An exposed phenylalanine on a helix of the target, a bacterial GAF domain-containing protein, lay among four hydrophobic side chains of an 84-residue minibinder.

Target sequence: MRQAPQNRFHLKHFKAISLAISQYEDLDMLMNHFVEGLCLTFKIKGASVLLHDEQESQLFRVASYGVSEDYLAKGPLFVDTKDDAFTQGRPVFINDMLSDPRVQYGDAARSEGIVAMLSFPIKCRSTVVGLIRCYHTAPITLHEEDVDSVAVLSQLLGLVIENNGLKNFVNHVQIAVSGLPLRLRKGNG

Starting binder sequence: MSKSEYRRRYRRYKKKIDELLEEFKELLIELGDLEEELEEAGGDSEEIEEEIEEVEEEIEEVLQELFKFFLFFPFFEEHYKKNQ

Modelled complex:
Amino acid sequence: MRQAPQNRFHLKHFKAISLAISQYEDLDMLMNHFVEGLCLTFKIKGASVLLHDEQESQLFRVASYGVSEDYLAKGPLFVDTKDDAFTQGRPVFINDMLSDPRVQYGDAARSEGIVAMLSFPIKCRSTVVGLIRCYHTAPITLHEEDVDSVAVLSQLLGLVIENNGLKNFVNHVQIAVSGLPLRLRKGNG
Amino acid sequence: MSKSEYRRRYRRYKKKIDELLEEFKELLIELGDLEEELEEAGGDSEEIEEEIEEVEEEIEEVLQELFKFFLFFPFFEEHYKKNQ
């Protein structure tokens, strides 16, 4: 298998992705375009956006690109308290999925032809709420500045996730308040 | 995640969110009633002021717990709507 050349993350790629984040109308569409954009920029096999379901202590996939349904169905993604990006709050690189003890589903990675996985935390302020995972068929080495650029885009994505969550939260709170007895509601008395 | 698992999680989270919203409403009613009691006492009741502070803390806790669902629940809700 030929090893893919390492691409640099140019300003034009950063601009395109950051504009898409800032102009989102549909968060689901944004997530899918985000992972597609990463794959096209770095010329890697695939990527996923995973969010933390705190109630089940699991990560669940909200978007993916470039990976098969079989790989996506490999099993639940538990939050490992050891050396994963979720727990450490910083990027984690695995360039040998078949032998790295941190890998949960090594056989599924083998079947999919995935050799490398890069995980970037998605943060809302300082709290990790999910991961971006990038998958490739050969080892990946990213320039330090490109790692920083992806980390910044991941944090911007976290801001959009929080903004969306806040809008939905406020709406539900407002509906609940509108159901209070009239004597308690502002401006109705 | 299978369609049935998505629906199961959606329904469970919706129920929990509705329970937290009901608790929030009950606390707001309690707070309003305490504020009326304090006004009727001329604003001079340390006991009522302490109860108000306790209810305000409970409201904050409920809202913080409720908000945690809204970071991920909209994705379950959107998926549920698309499959109706």
């Amino acid at each position: 298998m030929r090893q893919a050349p390492q691409n640099r993350f140019h300003l034009k790629h950063f601009k395109a992705i950051s504009l898409a984040i800032s102009q989102y109308e549909d968060l689901d569409m944004l997530m899918n375009h985000f992972v597609e954009g990463l794959c096209l920029t770095f010329k890697i096999k695939g990527a996923s956006v995973l969010l933390h379901d705190e109630q089940e202590s699991q990560l669940f996939r909200v978007a993916s690109y470039g990976v098969s349904e079989d790989y996506l169905a490999k099993g639940p993604l538990f939050v490992d308290t050891k050396d994963d990006a979720f727990t450490q709050g910083r990027p984690v690189f695995i360039n040998d999925m078949l032998s790295d003890p941190r890998v949960q589903y090594g056989d599924a990675a083998r079947s999919e032809g995935i050799v490398a996985m890069l995980s970037f935390p998605i943060k809302c302020r300082s709290t990790v709420v999910g991961l971006i995972r990038c998958y490739h068929t050969a080892p990946i080495t990213l320039h330090e500045e490109d790692v920083d650029s992806v980390a910044v885009l991941s944090q911007l994505l976290g801001l959009v996730i929080e903004n969306n969550g806040l809008k939905n939260f406020v709406n539900h709170v407002q509906i609940a308040v509108s159901g209070l007895p009239l004597r308690l509601r502002k401006g109705n008395g | 995640m299978s369609k049935s698992e998505y629906r199961r999680r959606y329904r469970r989270y919706k129920k929990k969110i509705d329970e937290l919203l009901e608790e929030f409403k009950e606390l707001l009613i309690e707070l309003g009633d305490l504020e009326e009691e304090l006004e009727e006492a001329g604003g001079d009741s340390e006991e009522i002021e302490e109860e108000i502070e306790e209810v305000e803390e409970e409201i904050e806790e409920v809202l913080q717990e409720l908000f945690k669902f809204f970071l991920f629940f909209p994705f379950f809700e959107e998926h549920y709507k698309k499959n109706q």

That residue, Phe169, met Leu63, Leu66, Phe67 and Phe70 on the binder's second helix. The binder's first helix ran from the target's acidic Asp53 and Glu56 to its Leu180 and Arg183. All structures and outcomes here were computed, and only experiments could confirm them.

The first mutant, Gly32 to Leu in the first helix, ranked level with the start and was not kept. Glycine had only grazed the target's Leu184, whereas leucine rested against it, but the added hydrophobic contact brought no evident benefit.

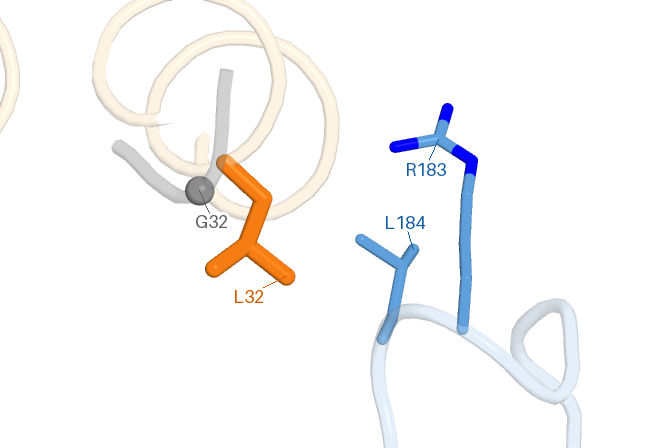
Gly32 to Leu near target Arg183 and Leu184, with the old residue gray, the new one orange and target residues blue. The close-ups each come from a single predicted structure, whose polar contacts are dashed; the text goes by what most predictions agree on, which may be fewer bonds.

Arg8 to His with Leu66 to Arg ranked far lower. Histidine gave up the first-helix salt bridge to target Glu56, and arginine at 66 lost the leucine's contact with target Phe169. Either loss may have mattered, and a new salt bridge from binder Lys68 to target Glu54 did not compensate.

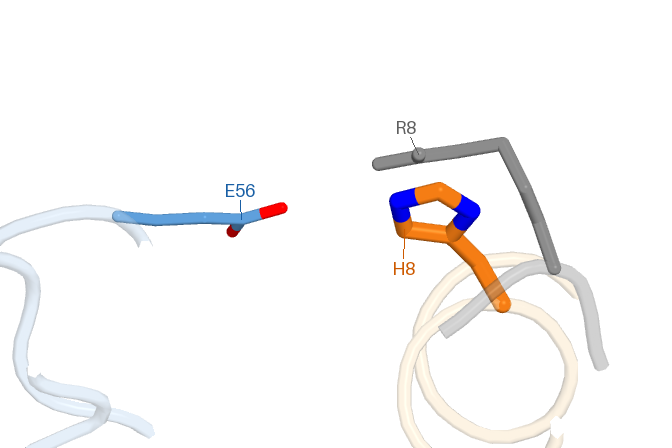
Arg8 to His beside target Glu56.

Leu28 to Asp also ranked lower than the start. This first-helix position still touched target Leu180 and now reached Leu184, but a carboxylate was probably a poor partner for two leucines. Nearby, binder Phe24 and Ile29 lost contact with target Ala176 and Leu184, respectively.

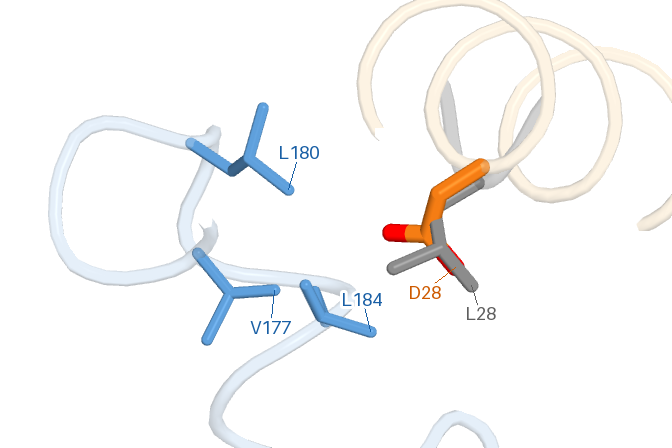
Leu28 to Asp among target Val177, Leu180 and Leu184.

Changing Arg12 to Phe left the ranking about the same. The first-helix arginine had formed a salt bridge with target Glu56, while the ring leaned on Gln55 instead. The bridge was perhaps dispensable, or the new packing offset its loss.

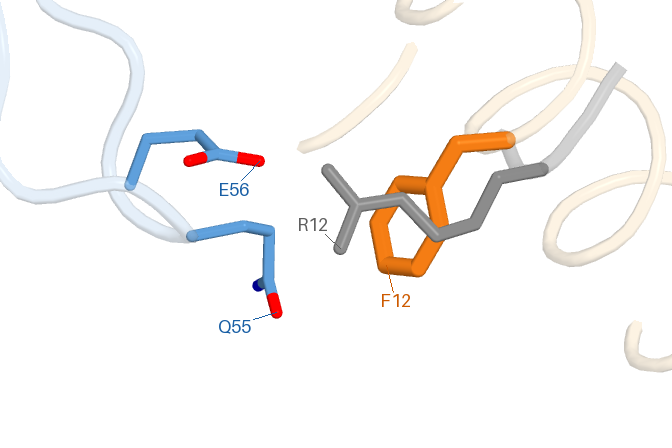
Arg12 to Phe beside target Gln55 and Glu56.

Phe70 to Tyr likewise ranked with the start. The ring stayed against target Asn168, Phe169 and His172 but left Gly165, and binder Leu21 parted from target His172. The partly polar surroundings seemed to tolerate a hydroxyl without rewarding it.

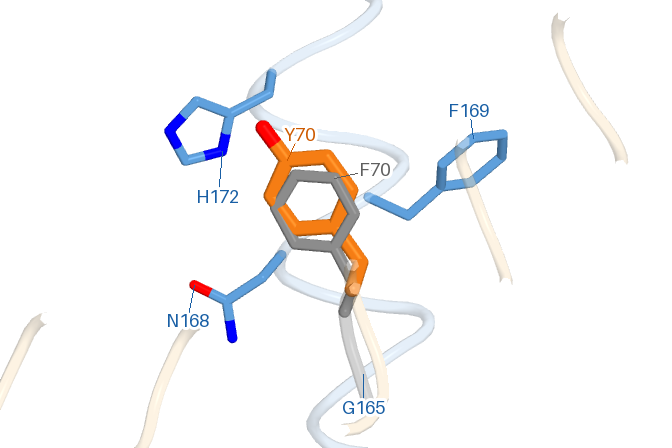
Phe70 to Tyr with target Gly165, Asn168, Phe169 and His172.

A lower rank followed Lys25 to Trp in the first helix. Lysine had lain across target Ala176 and Leu180. Tryptophan covered Gly179 and Leu180 and hydrogen-bonded to the target backbone at Ala176 and Gly179, so the contacts offered no clear explanation for the drop.

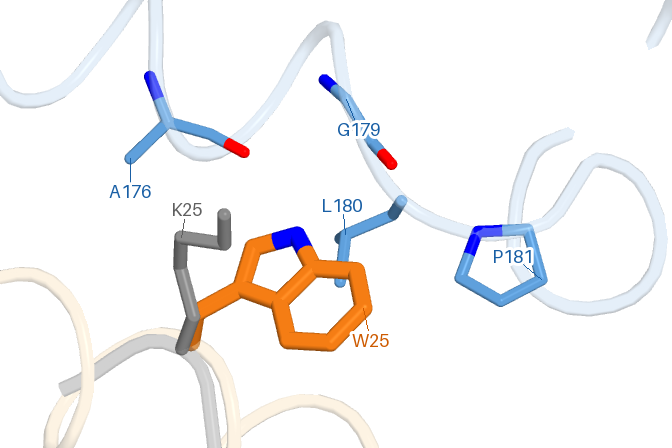
Lys25 to Trp near target Ala176, Gly179 and Leu180.

Phe72 to Arg, in the second helix, ranked higher and became the best design so far. The ring had only skimmed target His52, Glu54 and Phe60. Arginine made a salt bridge with Glu54, hydrogen-bonded to the His52 backbone and lay against Phe60. Its long chain and charged tip probably suited this mixed acidic and aromatic surface. Elsewhere, binder Tyr6 gained a hydrogen bond to the backbone of target Arg61.

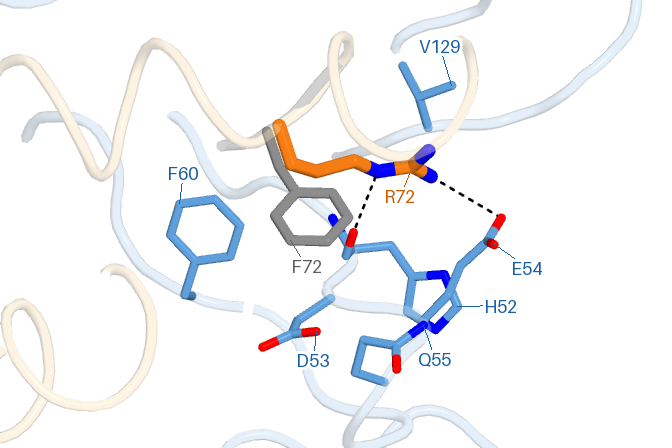
Phe72 to Arg with target His52, Glu54, Phe60 and their neighbours.

Built on the Arg72 design, the mutant combining Asp33 to Glu and Leu63 to Ala ranked lower. Despite keeping its charge, first-helix residue 33 lost its salt bridge to target Arg183. Alanine still touched target Phe169, though with less surface to offer, and binder Phe24 withdrew from target Ala176 and Val177. Either edit could have been responsible.

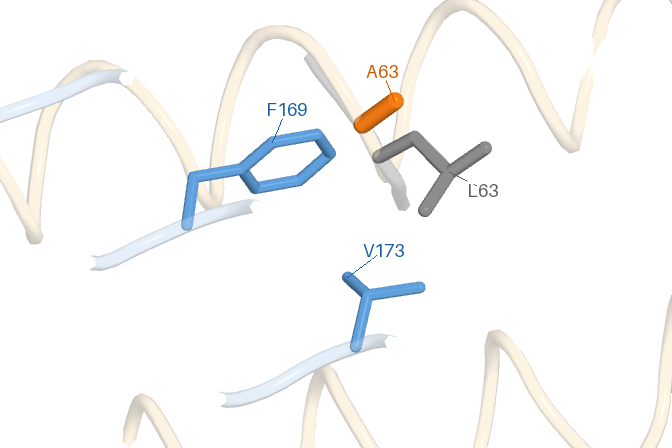
Leu63 to Ala beside target Phe169 and Val173.

Met1 to Ser ranked alongside the best design so far. At the binder's N-terminus, methionine had touched target Phe60 and serine found no lasting partner, which suggested that this contact contributed little.

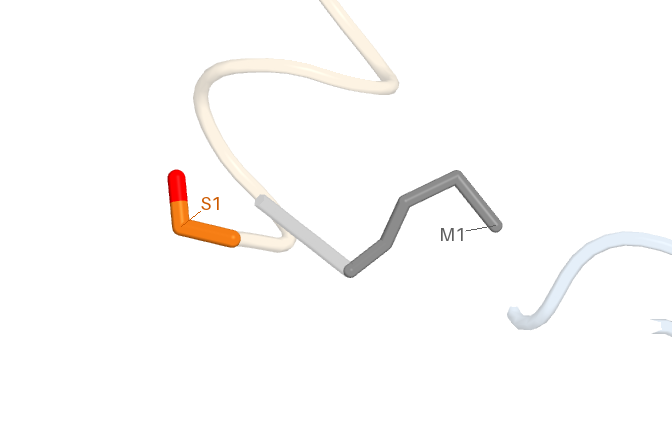
Met1 to Ser, with the old binder laid onto the new pose and no target residue close enough to draw.

The ranking also held steady with Glu35 to Gln. Neither side chain at this first-helix position consistently reached the target, which probably explained why removing the charge mattered so little.

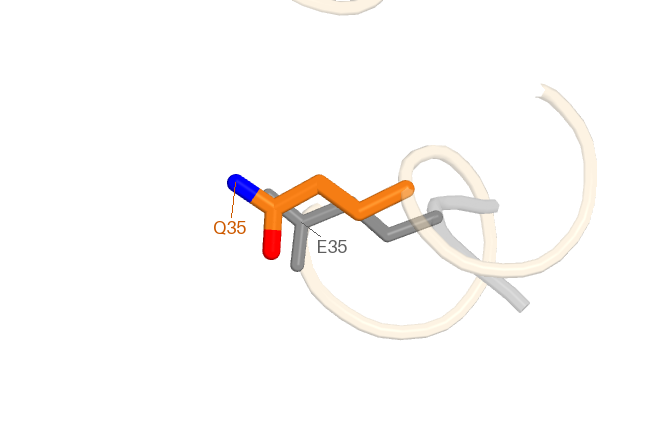
Glu35 to Gln, with no target residue close enough to draw.

Met1 to Gly together with Glu78 to Gln ranked no higher or lower. The terminal contact with target Phe60 disappeared again. In the second helix, glutamine removed a negative charge near target Asp26 but also loosened the contact with Asp28, effects that may have cancelled.

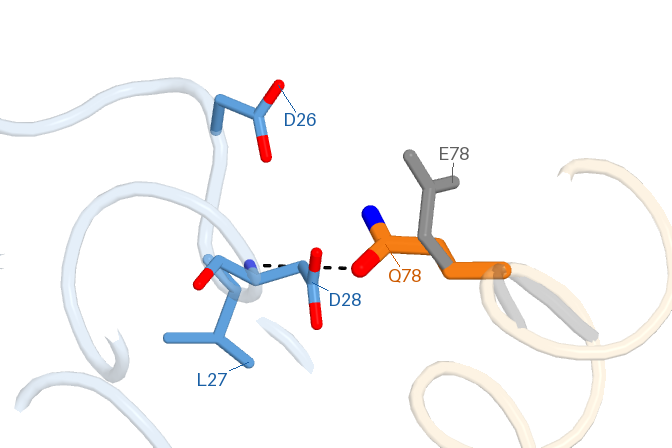
Glu78 to Gln near target Asp26, Leu27 and Asp28.

Tyr6 to Ile, early in the first helix, roughly tied with the best design so far. The hydrogen bond to the backbone of target Arg61 vanished, as did the contact between binder Arg72 and target Phe60. Neither appeared essential.

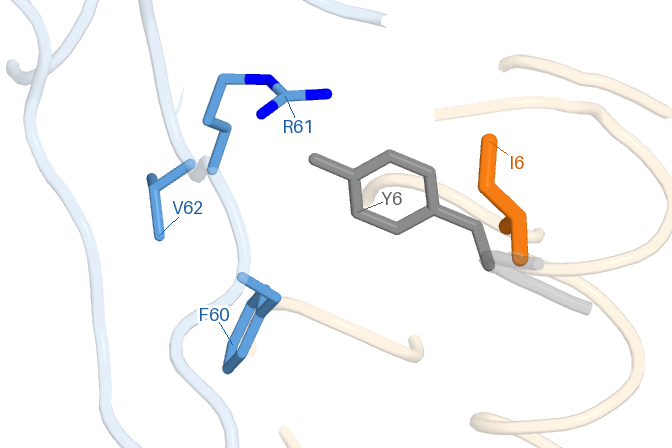
Tyr6 to Ile near target Phe60, Arg61 and Val62.

The mutant carrying Phe70 to Ser and Phe75 to Val ranked far lower. Serine stayed beside target Asn168 and Phe169 and hydrogen-bonded to His172. Phe75, further along the second helix, had occupied a hydrophobic pocket formed by target Leu27, Met31, Leu51, Phe60, Val62 and Ile161, and valine no longer reached Phe60 or Ile161. Removing two rings probably cost more nonpolar burial than new hydrogen bonds repaid, though their separate shares were unknown.

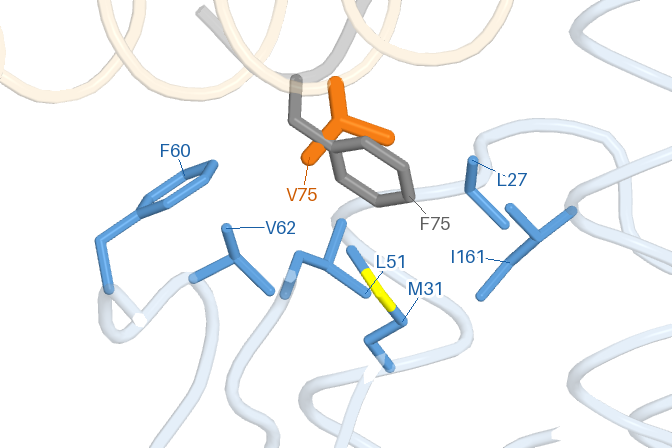
Phe75 to Val among target Leu27, Met31, Leu51, Phe60, Val62 and Ile161.

Pairing Arg9 to Tyr with Pro74 to Phe lowered the rank. In the first helix, tyrosine replaced salt bridges to target Asp53 and Glu56 with packing and a hydrogen bond, respectively. In the second, residue 74 moved from target Asn168 to Leu27 and Asn164. Lost charge pairing, altered geometry without the proline, or both could have been the cause.

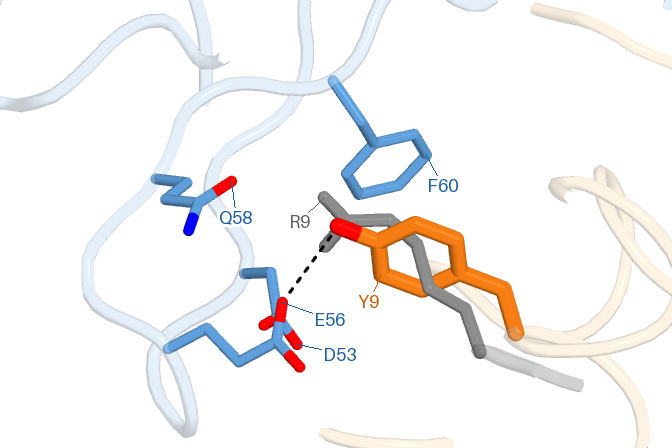
Arg9 to Tyr with target Asp53, Glu56, Gln58 and Phe60.

Leu21 to Thr with Phe76 to Val ranked higher, and both edits joined Arg72 in the best design so far. Where the first-helix leucine had simply rested on target His172, threonine hydrogen-bonded to it. Valine kept the second helix's contact with target Phe60. Binder Leu71 newly reached target Cys124 and Glu162, and binder His79 hydrogen-bonded to the backbone of target Val62, while several contacts near the binder's N-terminus were lost. The smaller side chains may have let the helices settle differently, but neither edit was tested alone.

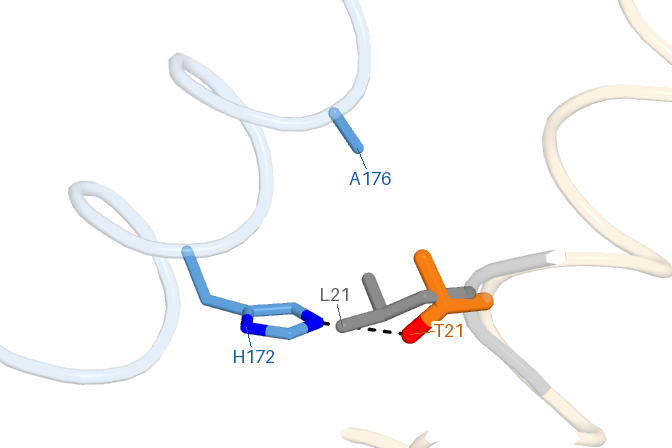
Leu21 to Thr beside target His172 and Ala176.

On that design, His79 to Arg made no real difference to the rank and was not kept. This second-helix residue still touched target Val62, but lost the hydrogen bond to its backbone and placed a positive charge near target Arg61. Both changes were apparently tolerated.

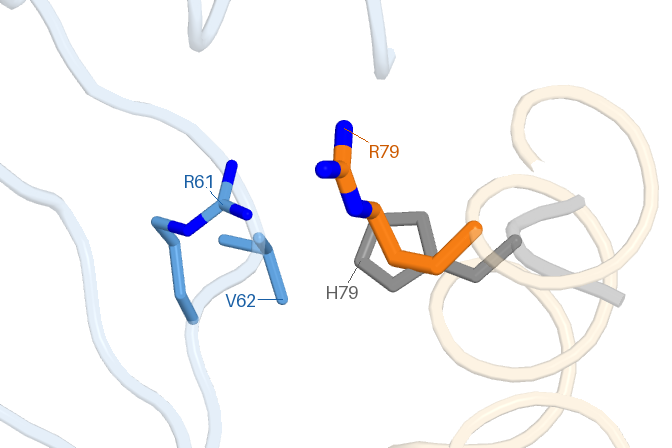
His79 to Arg near target Arg61 and Val62.

The best design overall carried Leu21 to Thr, Phe72 to Arg and Phe76 to Val. It ranked far higher than the start, and its interface was predicted with confidence.

Final binder sequence: MSKSEYRRRYRRYKKKIDELTEEFKELLIELGDLEEELEEAGGDSEEIEEEIEEVEEEIEEVLQELFKFFLRFPFVEEHYKKNQ

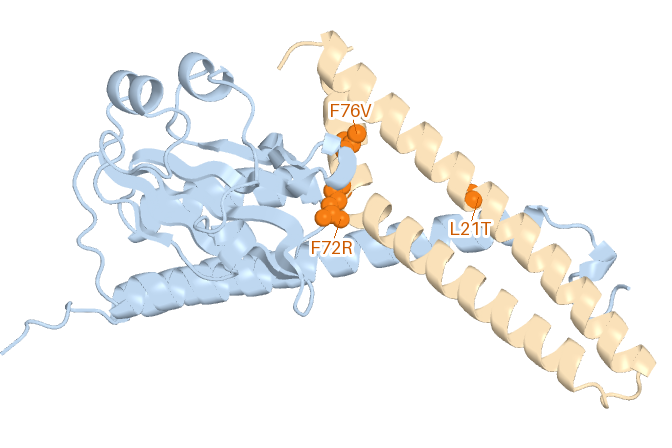
The final complex, with the target pale blue, the binder pale orange and side chains that differ from the start as orange spheres.

The predictions favored a binder with a hydrophobic centre and matched charges at its edges. Binder Leu63, Leu66, Phe67 and an aromatic residue at 70 surrounded target Phe169, and binder Phe75 filled the pocket by target Leu27 and Val62. Binder Phe24, Leu28 and Ile29 covered the target's nonpolar stretch from Val173 to Leu184. Binder arginines at 8, 9, 12 and 72 faced target Asp53, Glu54 and Glu56, with 72 a gain on its own and 12 replaceable, while binder Asp33 and Glu36 paired with target Arg183. Thr21 and Val76 were favored as a pair in the binder. The predictions argued against aspartate at 28 and tryptophan at 25 and, on the evidence of double mutants only, against shrinking or charging the central hydrophobic residues or giving up the salt bridges at 8, 9 and 33.